# Mutational analysis of a minibinder against a cyclic nucleotide-binding domain-containing protein

The target is a cyclic nucleotide-binding domain-containing protein from *Nocardioides*, or possibly one domain of it.

Target sequence: MAADPEIVEALGRTDLFSGLGRKHLTAIASQARLVHHAEGKDITEQGGGAAGFHLIKEGNASVHVNGQDRPGLGPGDYFGEISMIDGQPRSATVHAETEMTTISIPSWSFHPILEEEPEVAKVLLKVLCARLRAVESAR

Starting binder sequence: SKRRRRRLRELLKLLEEMIEFAEERRRAKSKDYNENPEARANPDRYFEVMKILTLMYTIAKIAEKRVEKMLKE

The predicted pose of the binder on its target:
């Protein structure tokens, strides 16, 4: 499937993928699907193929992890990046507070990209190092 | 080519260093969180740090395995 330029742009605006060149963004975007979620629906990774990354295009969600509420999510926010990378389901519940559309990438789609182009790992690690420094220096 | 293999060996070294860093830092942070009441007062920061370290470890492990195979080819 050819990559939608709007999806390429949206992924490139995330901190996670902002360091990737257009070739790699396009490869990731070509694996993405637009998914609609009804208001009130839980967006979970139950069943094979559900593990993955979700970037919110439209709508708002609430997040609950182990009985703790987390800040809500809206357009431009994403979740499931750990599950996309490690292939393991999470116990977090993401609940659609409105009708939602997400740009969703299954975890099995991401691993082959790393295997084909391991230099992508260097780019992602640089972003994560910067994120780690920011979290550890913030109060 | 020689240049490609050099770049792969340099990448492999980076990935190995990142794995060791993530493992050591996760152990240190987990220990501090479990033993230090002041650390437990900031659970959101702890979980965010552990999330980042887990991502770094996993990315580096996947790429390391692939680079090792490429160097054998």

All structures and binding effects described here are computed, and however plausible they seem, none has been measured.

## Step 1: R7E/I52S/I62L

The triple mutation R7E/I52S/I62L brings a large predicted loss relative to the starting design. Reversing the charge at binder position 7, on helix 1, removes a salt bridge to target E119. On helix 3, I52 lies against target L128, R131, L132 and V135, whereas serine offers only a hydrogen bond to R131. Leucine at 62 keeps target L114 but exchanges H111 for I85. The lost charge pair and nonpolar contact are likely causes, though their effects cannot be separated. The starting design remains the current lead.

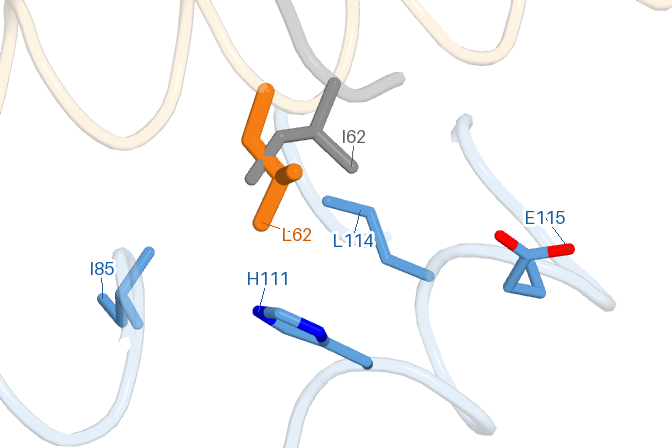
Binder mutation I62L, with the old side chain in gray, the new one in orange, and target I85, H111, L114 and E115 in blue. Throughout, dashed lines are the polar contacts of just the one model drawn; some don't hold up in repeat predictions, and the text doesn't count them.

## Step 2: L11V/E48S/M56I

With L11V/E48S/M56I, computed binding goes down, and the set is dropped. Valine at binder position 11 no longer reaches target P118 and E119, and serine at 48 only grazes target V135. Isoleucine at 56 retains methionine's contacts with target L125 and L128 and adds C129. Elsewhere, binder R66 gains a salt bridge to target E116, while binder R7 loses its own to E119. The shorter side chains at 11 and 48 may cost more than the new contacts return.

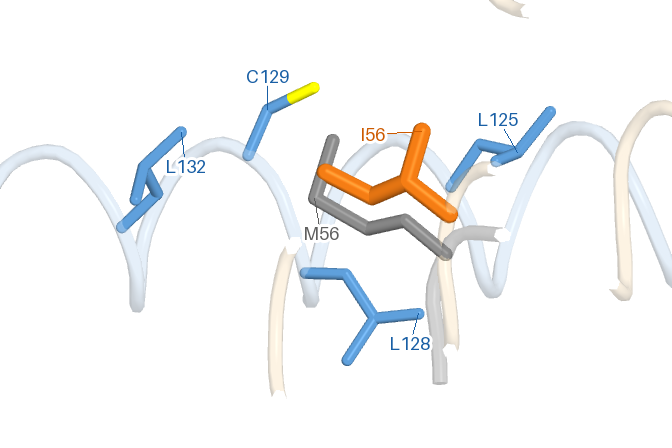
Binder mutation M56I beside target L125, L128, C129 and L132.

## Step 3: I62F

I62F alone makes the modelled interaction stronger. Like isoleucine, phenylalanine at this helix 3 position rests against target H111 and L114, but it also reaches E115. Binder L53 picks up target L132 as well. The broad aromatic ring probably covers this patch more fully, and the mutant becomes the current lead.

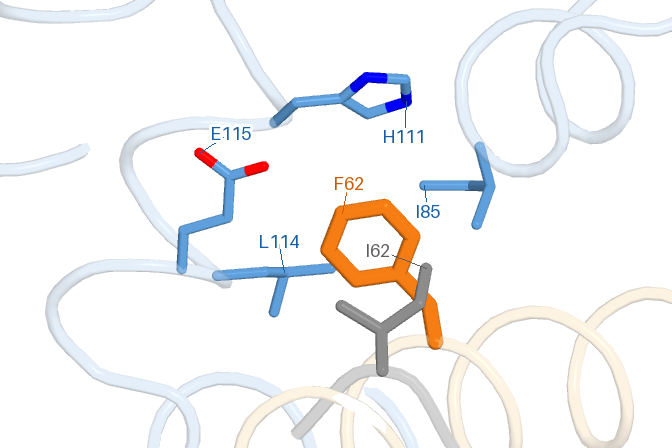
Binder mutation I62F with target I85, H111, L114 and E115.

## Step 4: K29H/K51D/I52T

Adding K29H/K51D/I52T yields a predicted gain, and all three mutations are carried forward. Binder K51 pairs with target E81 but sits near the positive R131; aspartate removes that like-charge proximity and forms a salt bridge with target R70. Histidine at 29 replaces a salt bridge to target E136 with a hydrogen bond. Threonine at 52, unlike the earlier serine, stays packed against target L128, R131 and L132. It gives up target V135, which binder R45 and V49 now engage, while binder E48 loses a salt bridge to R131. Better charge matching at 51 is a reasonable explanation, but no variant isolates it.

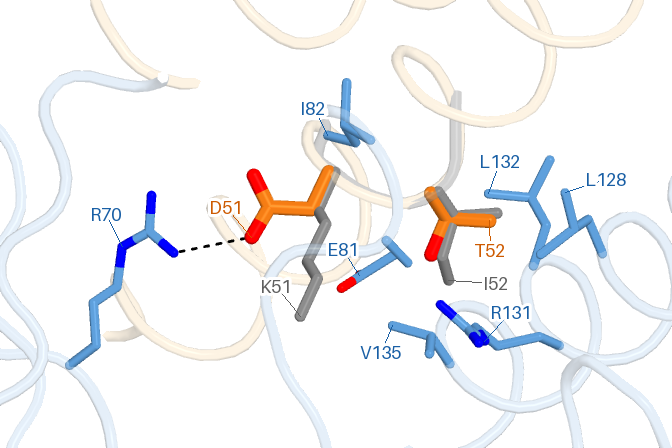
Binder mutations I52T/K51D among target R70, E81, I82, L128, R131, L132 and V135.

## Step 5: D44N/I59L

D44N/I59L leaves computed binding essentially unchanged. Binder residue 44 touches target P71 as either aspartate or asparagine, suggesting that its charge matters little in this background. Leucine at 59 keeps target A121, L124 and L125 and trades I85 for L114, apparently an even exchange of nonpolar contacts. The current lead retains D44 and I59.

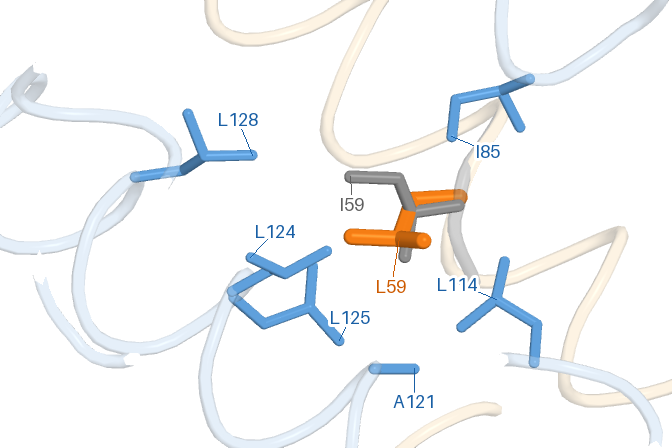
Binder mutation I59L with target I85, L114, A121, L124, L125 and L128.

## Step 6: F47Y/T58Y

The pair F47Y/T58Y weakens the modelled interaction and is not kept. Tyrosine at binder position 47 stays against target R70 and adds a hydrogen bond to Q68. At 58, tyrosine keeps target D86 but moves from I85 to I82. Binder H29 also loses its hydrogen bond to target E136, and binder T52 its contact with target L132. A bulky ring at 58 may shift the binder enough to loosen these distant contacts.

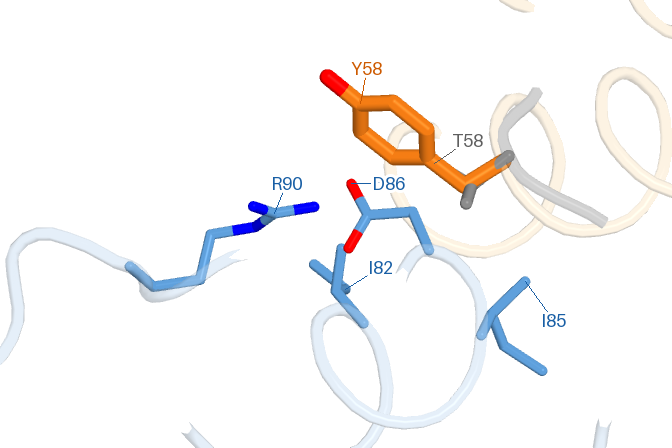
Binder mutation T58Y near target I82, I85, D86 and R90.

## Step 7: R45L/L55Y

Under R45L/L55Y, computed binding falls sharply. Leucine at binder position 45 touches target V135 and R139 but cannot reproduce arginine's hydrogen bond to the V135 backbone. Tyrosine at 55 keeps target I82 and L128 and loses E81. Binder D44, V49 and L53 also lose contacts, as might happen if the larger ring displaced helix 3. Either mutation could be responsible, and both are discarded.

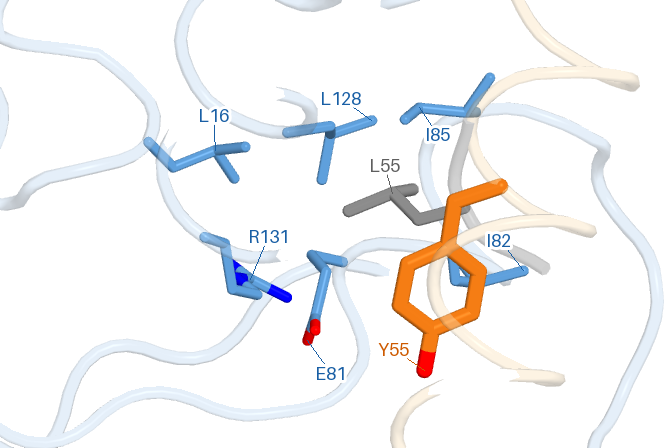
Binder mutation L55Y amid target L16, E81, I82, I85, L128 and R131.

## Step 8: A63G

A63G makes no appreciable difference to predicted binding. This helix 3 alanine only brushes target P118 and A121, and glycine has no persistent contact. The methyl group seems to contribute little to the interface, and the current lead keeps A63.

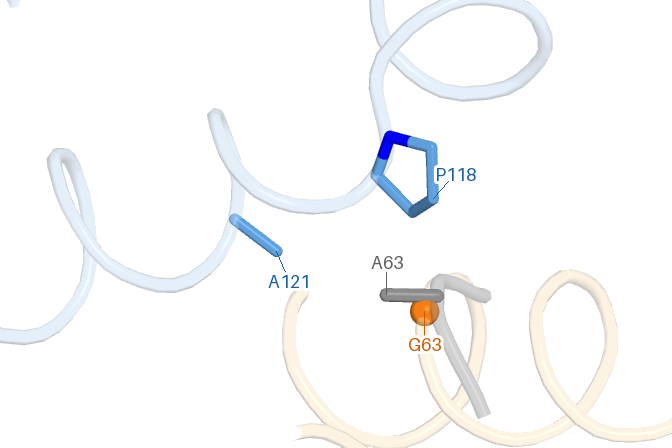
Binder mutation A63G opposite target P118 and A121.

## Step 9: F62Y

After F62Y, the modelled interaction is about as strong as before. Tyrosine preserves the contacts with target H111 and L114, adds I85, and hydrogen-bonds to E115, which phenylalanine simply lies against. The new bond may only repay the cost of removing water from the polar groups. Either aromatic ring appears to suit the site, and F62 stays.

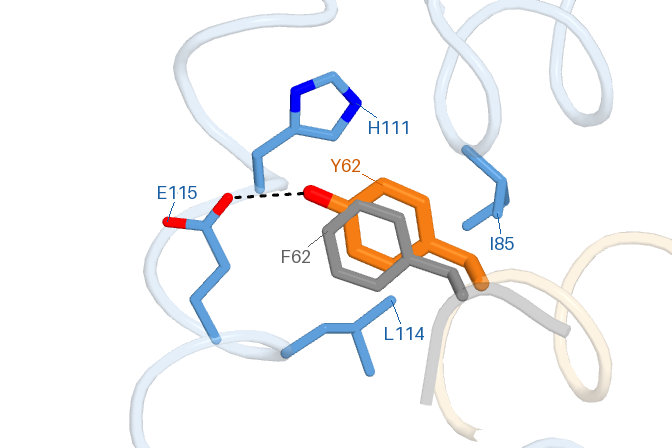
Binder mutation F62Y alongside target I85, H111, L114 and E115.

## Step 10: A60L

The single mutation A60L produces a large predicted loss and is rejected. Alanine at this helix 3 position lightly touches target L125. With leucine, the binder cannot be placed reliably on the target, so there are no new contacts to interpret. One possibility is that the site has room only for a small side chain.

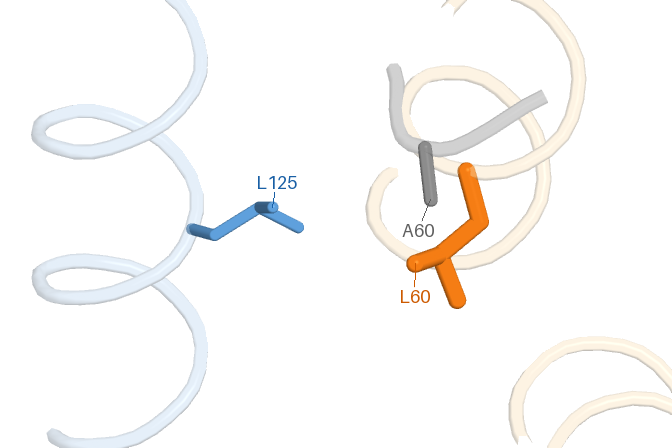
Binder mutation A60L next to target L125.

## Step 11: L11M/M56Y/I59F

L11M/M56Y/I59F makes the modelled interaction much weaker. In the current lead, L11 covers the area around target P118, while M56 and I59 meet target L125 and its nonpolar neighbours. The mutant has no dependable bound arrangement, so contacts cannot identify the cause. Aromatic rings at 56 and 59 may overfill the centre of the interface. None of these mutations is retained.

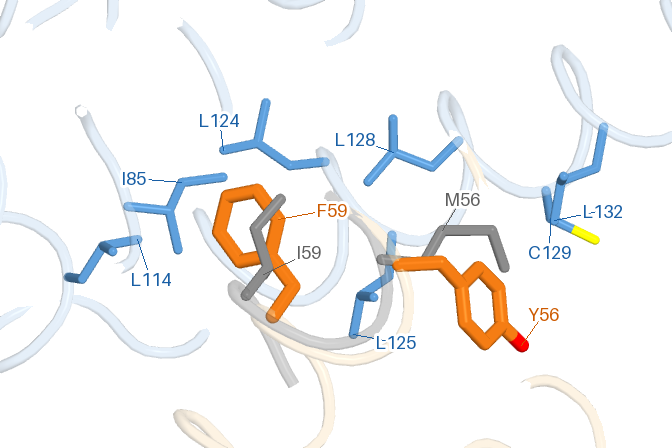
Binder mutations I59F/M56Y with target I85, L114, L124, L125, L128, C129 and L132.

## Step 12: L55A

With L55A, computed binding decreases. Leucine, midway along helix 3, contacts target E81, I82 and L128, whereas alanine reaches only I82 and I85. Earlier in the helix, binder D44 leaves target P71, and binder F47 and D51 both disengage from target R70. Leucine thus seems to fill its own site and help position the helix, and it remains in the current lead.

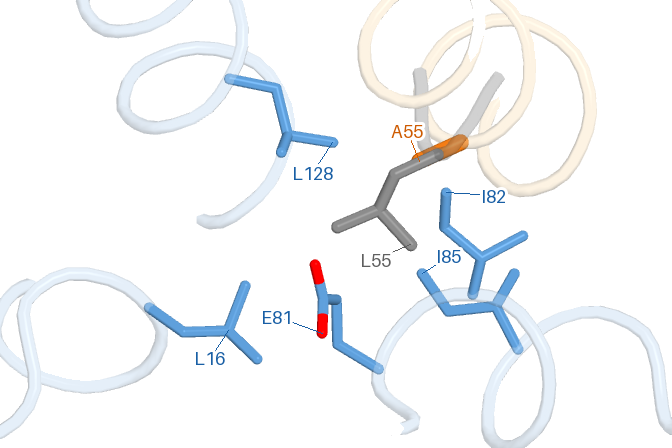
Binder mutation L55A facing target L16, E81, I82, I85 and L128.

## Step 13: L15I/M56Q

L15I/M56Q results in a large predicted loss, leaving the current lead as it is. On helix 1, residue 15 gives up marginal contact with target A121 and L125. Glutamine at 56 still lies against target L125 and L128, but presents a polar amide to these leucines. Despite some new contacts elsewhere, binder H29 loses its hydrogen bond to target E136, and binder R66 leaves target P118. Burying the amide is a plausible penalty, although L15I may contribute.

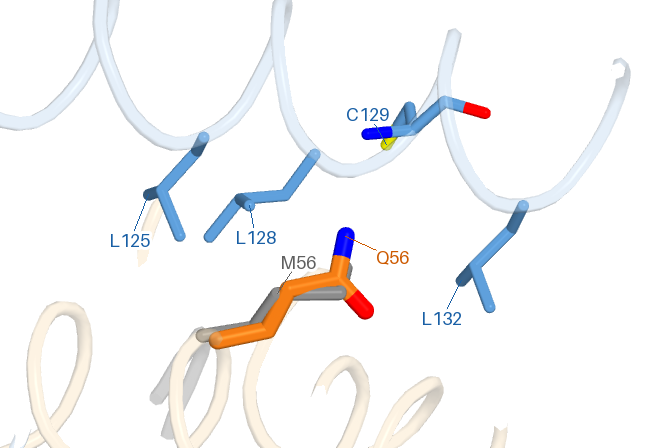
Binder mutation M56Q beside target L125, L128, C129 and L132.

## Step 14: L14F/T58A

With L14F/T58A, computed binding goes up, and both mutations join the current lead. Phenylalanine at 14, on helix 1, keeps leucine's contact with target K122 and extends to L125. Alanine at 58 retains target I85 but no longer touches D86. The gain could reflect fuller coverage of the nonpolar patch, an easier fit for the small residue, or both.

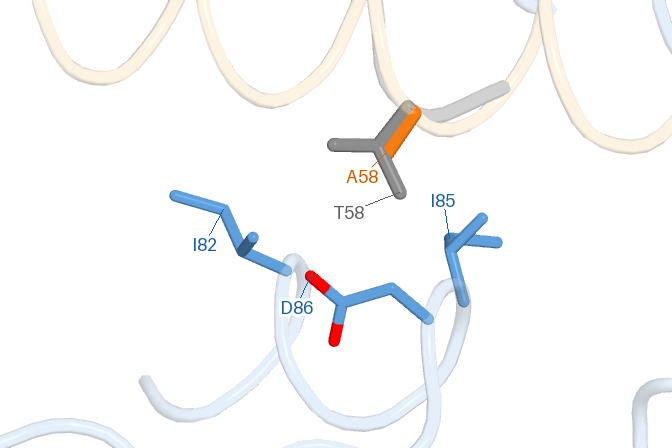
Binder mutation T58A with target I82, I85 and D86.

## Step 15: L11Y/R45N/D51E

The combination L11Y/R45N/D51E gives a weaker modelled interaction and is set aside. Tyrosine at binder position 11 hydrogen-bonds to the backbone of target P118 and K122 but loses E119. Nearby, binder F14 parts from target K122 and L125, and binder V67 from target P118, suggesting that the ring crowds its neighbours. Asparagine at 45 keeps the backbone hydrogen bond to target V135 but loses E136 and R139. Glutamate at 51 preserves the salt bridge to target R70, making it the least obvious cause.

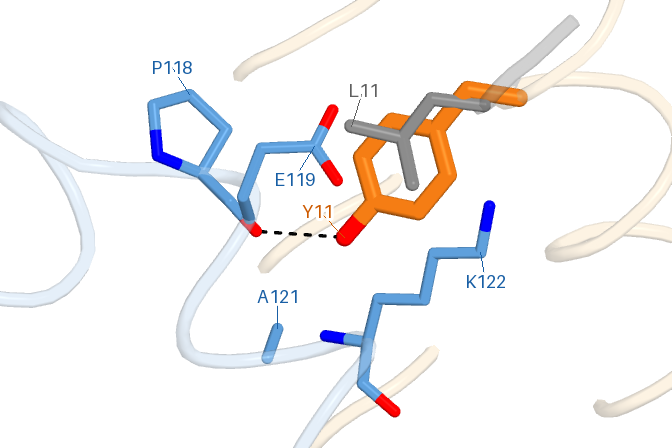
Binder mutation L11Y near target P118, E119, A121 and K122.

## Step 16: L55Q

L55Q sends computed binding steeply down and is not adopted. Glutamine retains leucine's contacts with target E81, I82 and L128 and adds hydrogen bonds to E81 and R131, so the contacts alone do not explain the loss. Those bonds probably fail to compensate for stripping water from an amide beside nonpolar side chains.

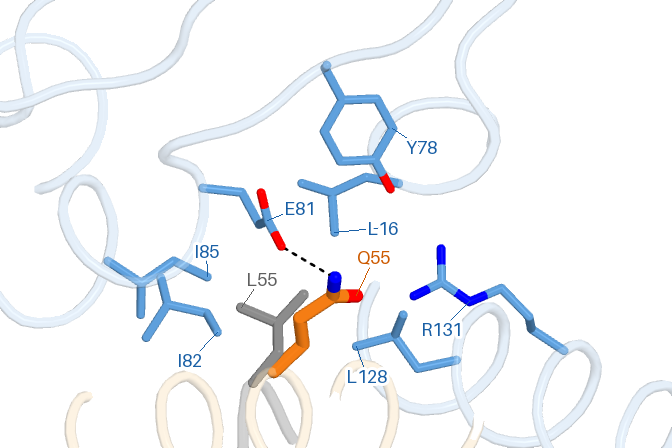
Binder mutation L55Q among target L16, Y78, E81, I82, I85, L128 and R131.

## The final design and what the predictions favor

The best design carries L14F/K29H/K51D/I52T/T58A/I62F, accumulated in steps 3, 4 and 14. It shows a large predicted gain over the start, and its interface is modelled with confidence.

Final binder sequence: SKRRRRRLRELLKFLEEMIEFAEERRRAHSKDYNENPEARANPDRYFEVMDTLTLMYAIAKFAEKRVEKMLKE

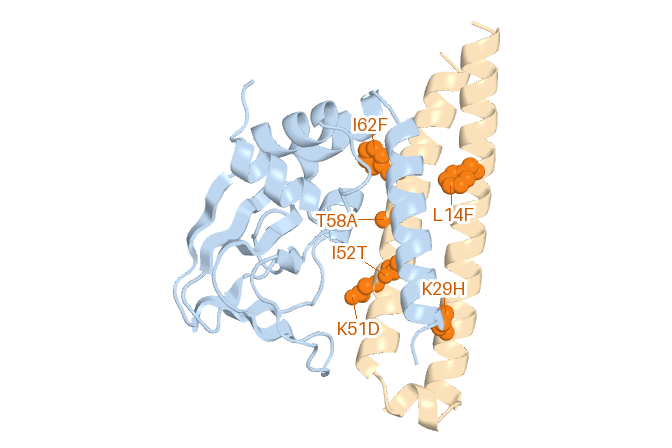
The whole final complex, with the target in pale blue, the binder in pale orange, and side chains that differ from the start as orange spheres.

The predictions favor a nonpolar core on binder helix 3, where L55, M56 and I59 cover target I82, I85, L124, L125 and L128. Evidence is clearest at 55, where leucine outperforms both alanine and glutamine in single mutations. Position 62 prefers an aromatic ring against target H111 and L114, and position 60 prefers alanine to leucine. From helix 1, L11, F14, M18 and F21 extend the nonpolar face from target P118 to L132.

Around this core, the favored design places an acid at 51 opposite target R70, threonine at 52 against target R131 and its neighbouring leucines, and alanine at 58 beside target I85. Binder R45 bonds to the target backbone at V135 and E136, while binder R25 and H29 engage E136. These choices are less certain, since none is tested alone.

The predictions argue against small or polar residues at 55 and added bulk at 60. More tentatively, they disfavor an amide at 56 and aromatic rings at 11, 55, 56, 58 and 59. Extra hydrogen bonds do not by themselves improve computed binding, which appears to depend more on matching side-chain size and polarity to each site.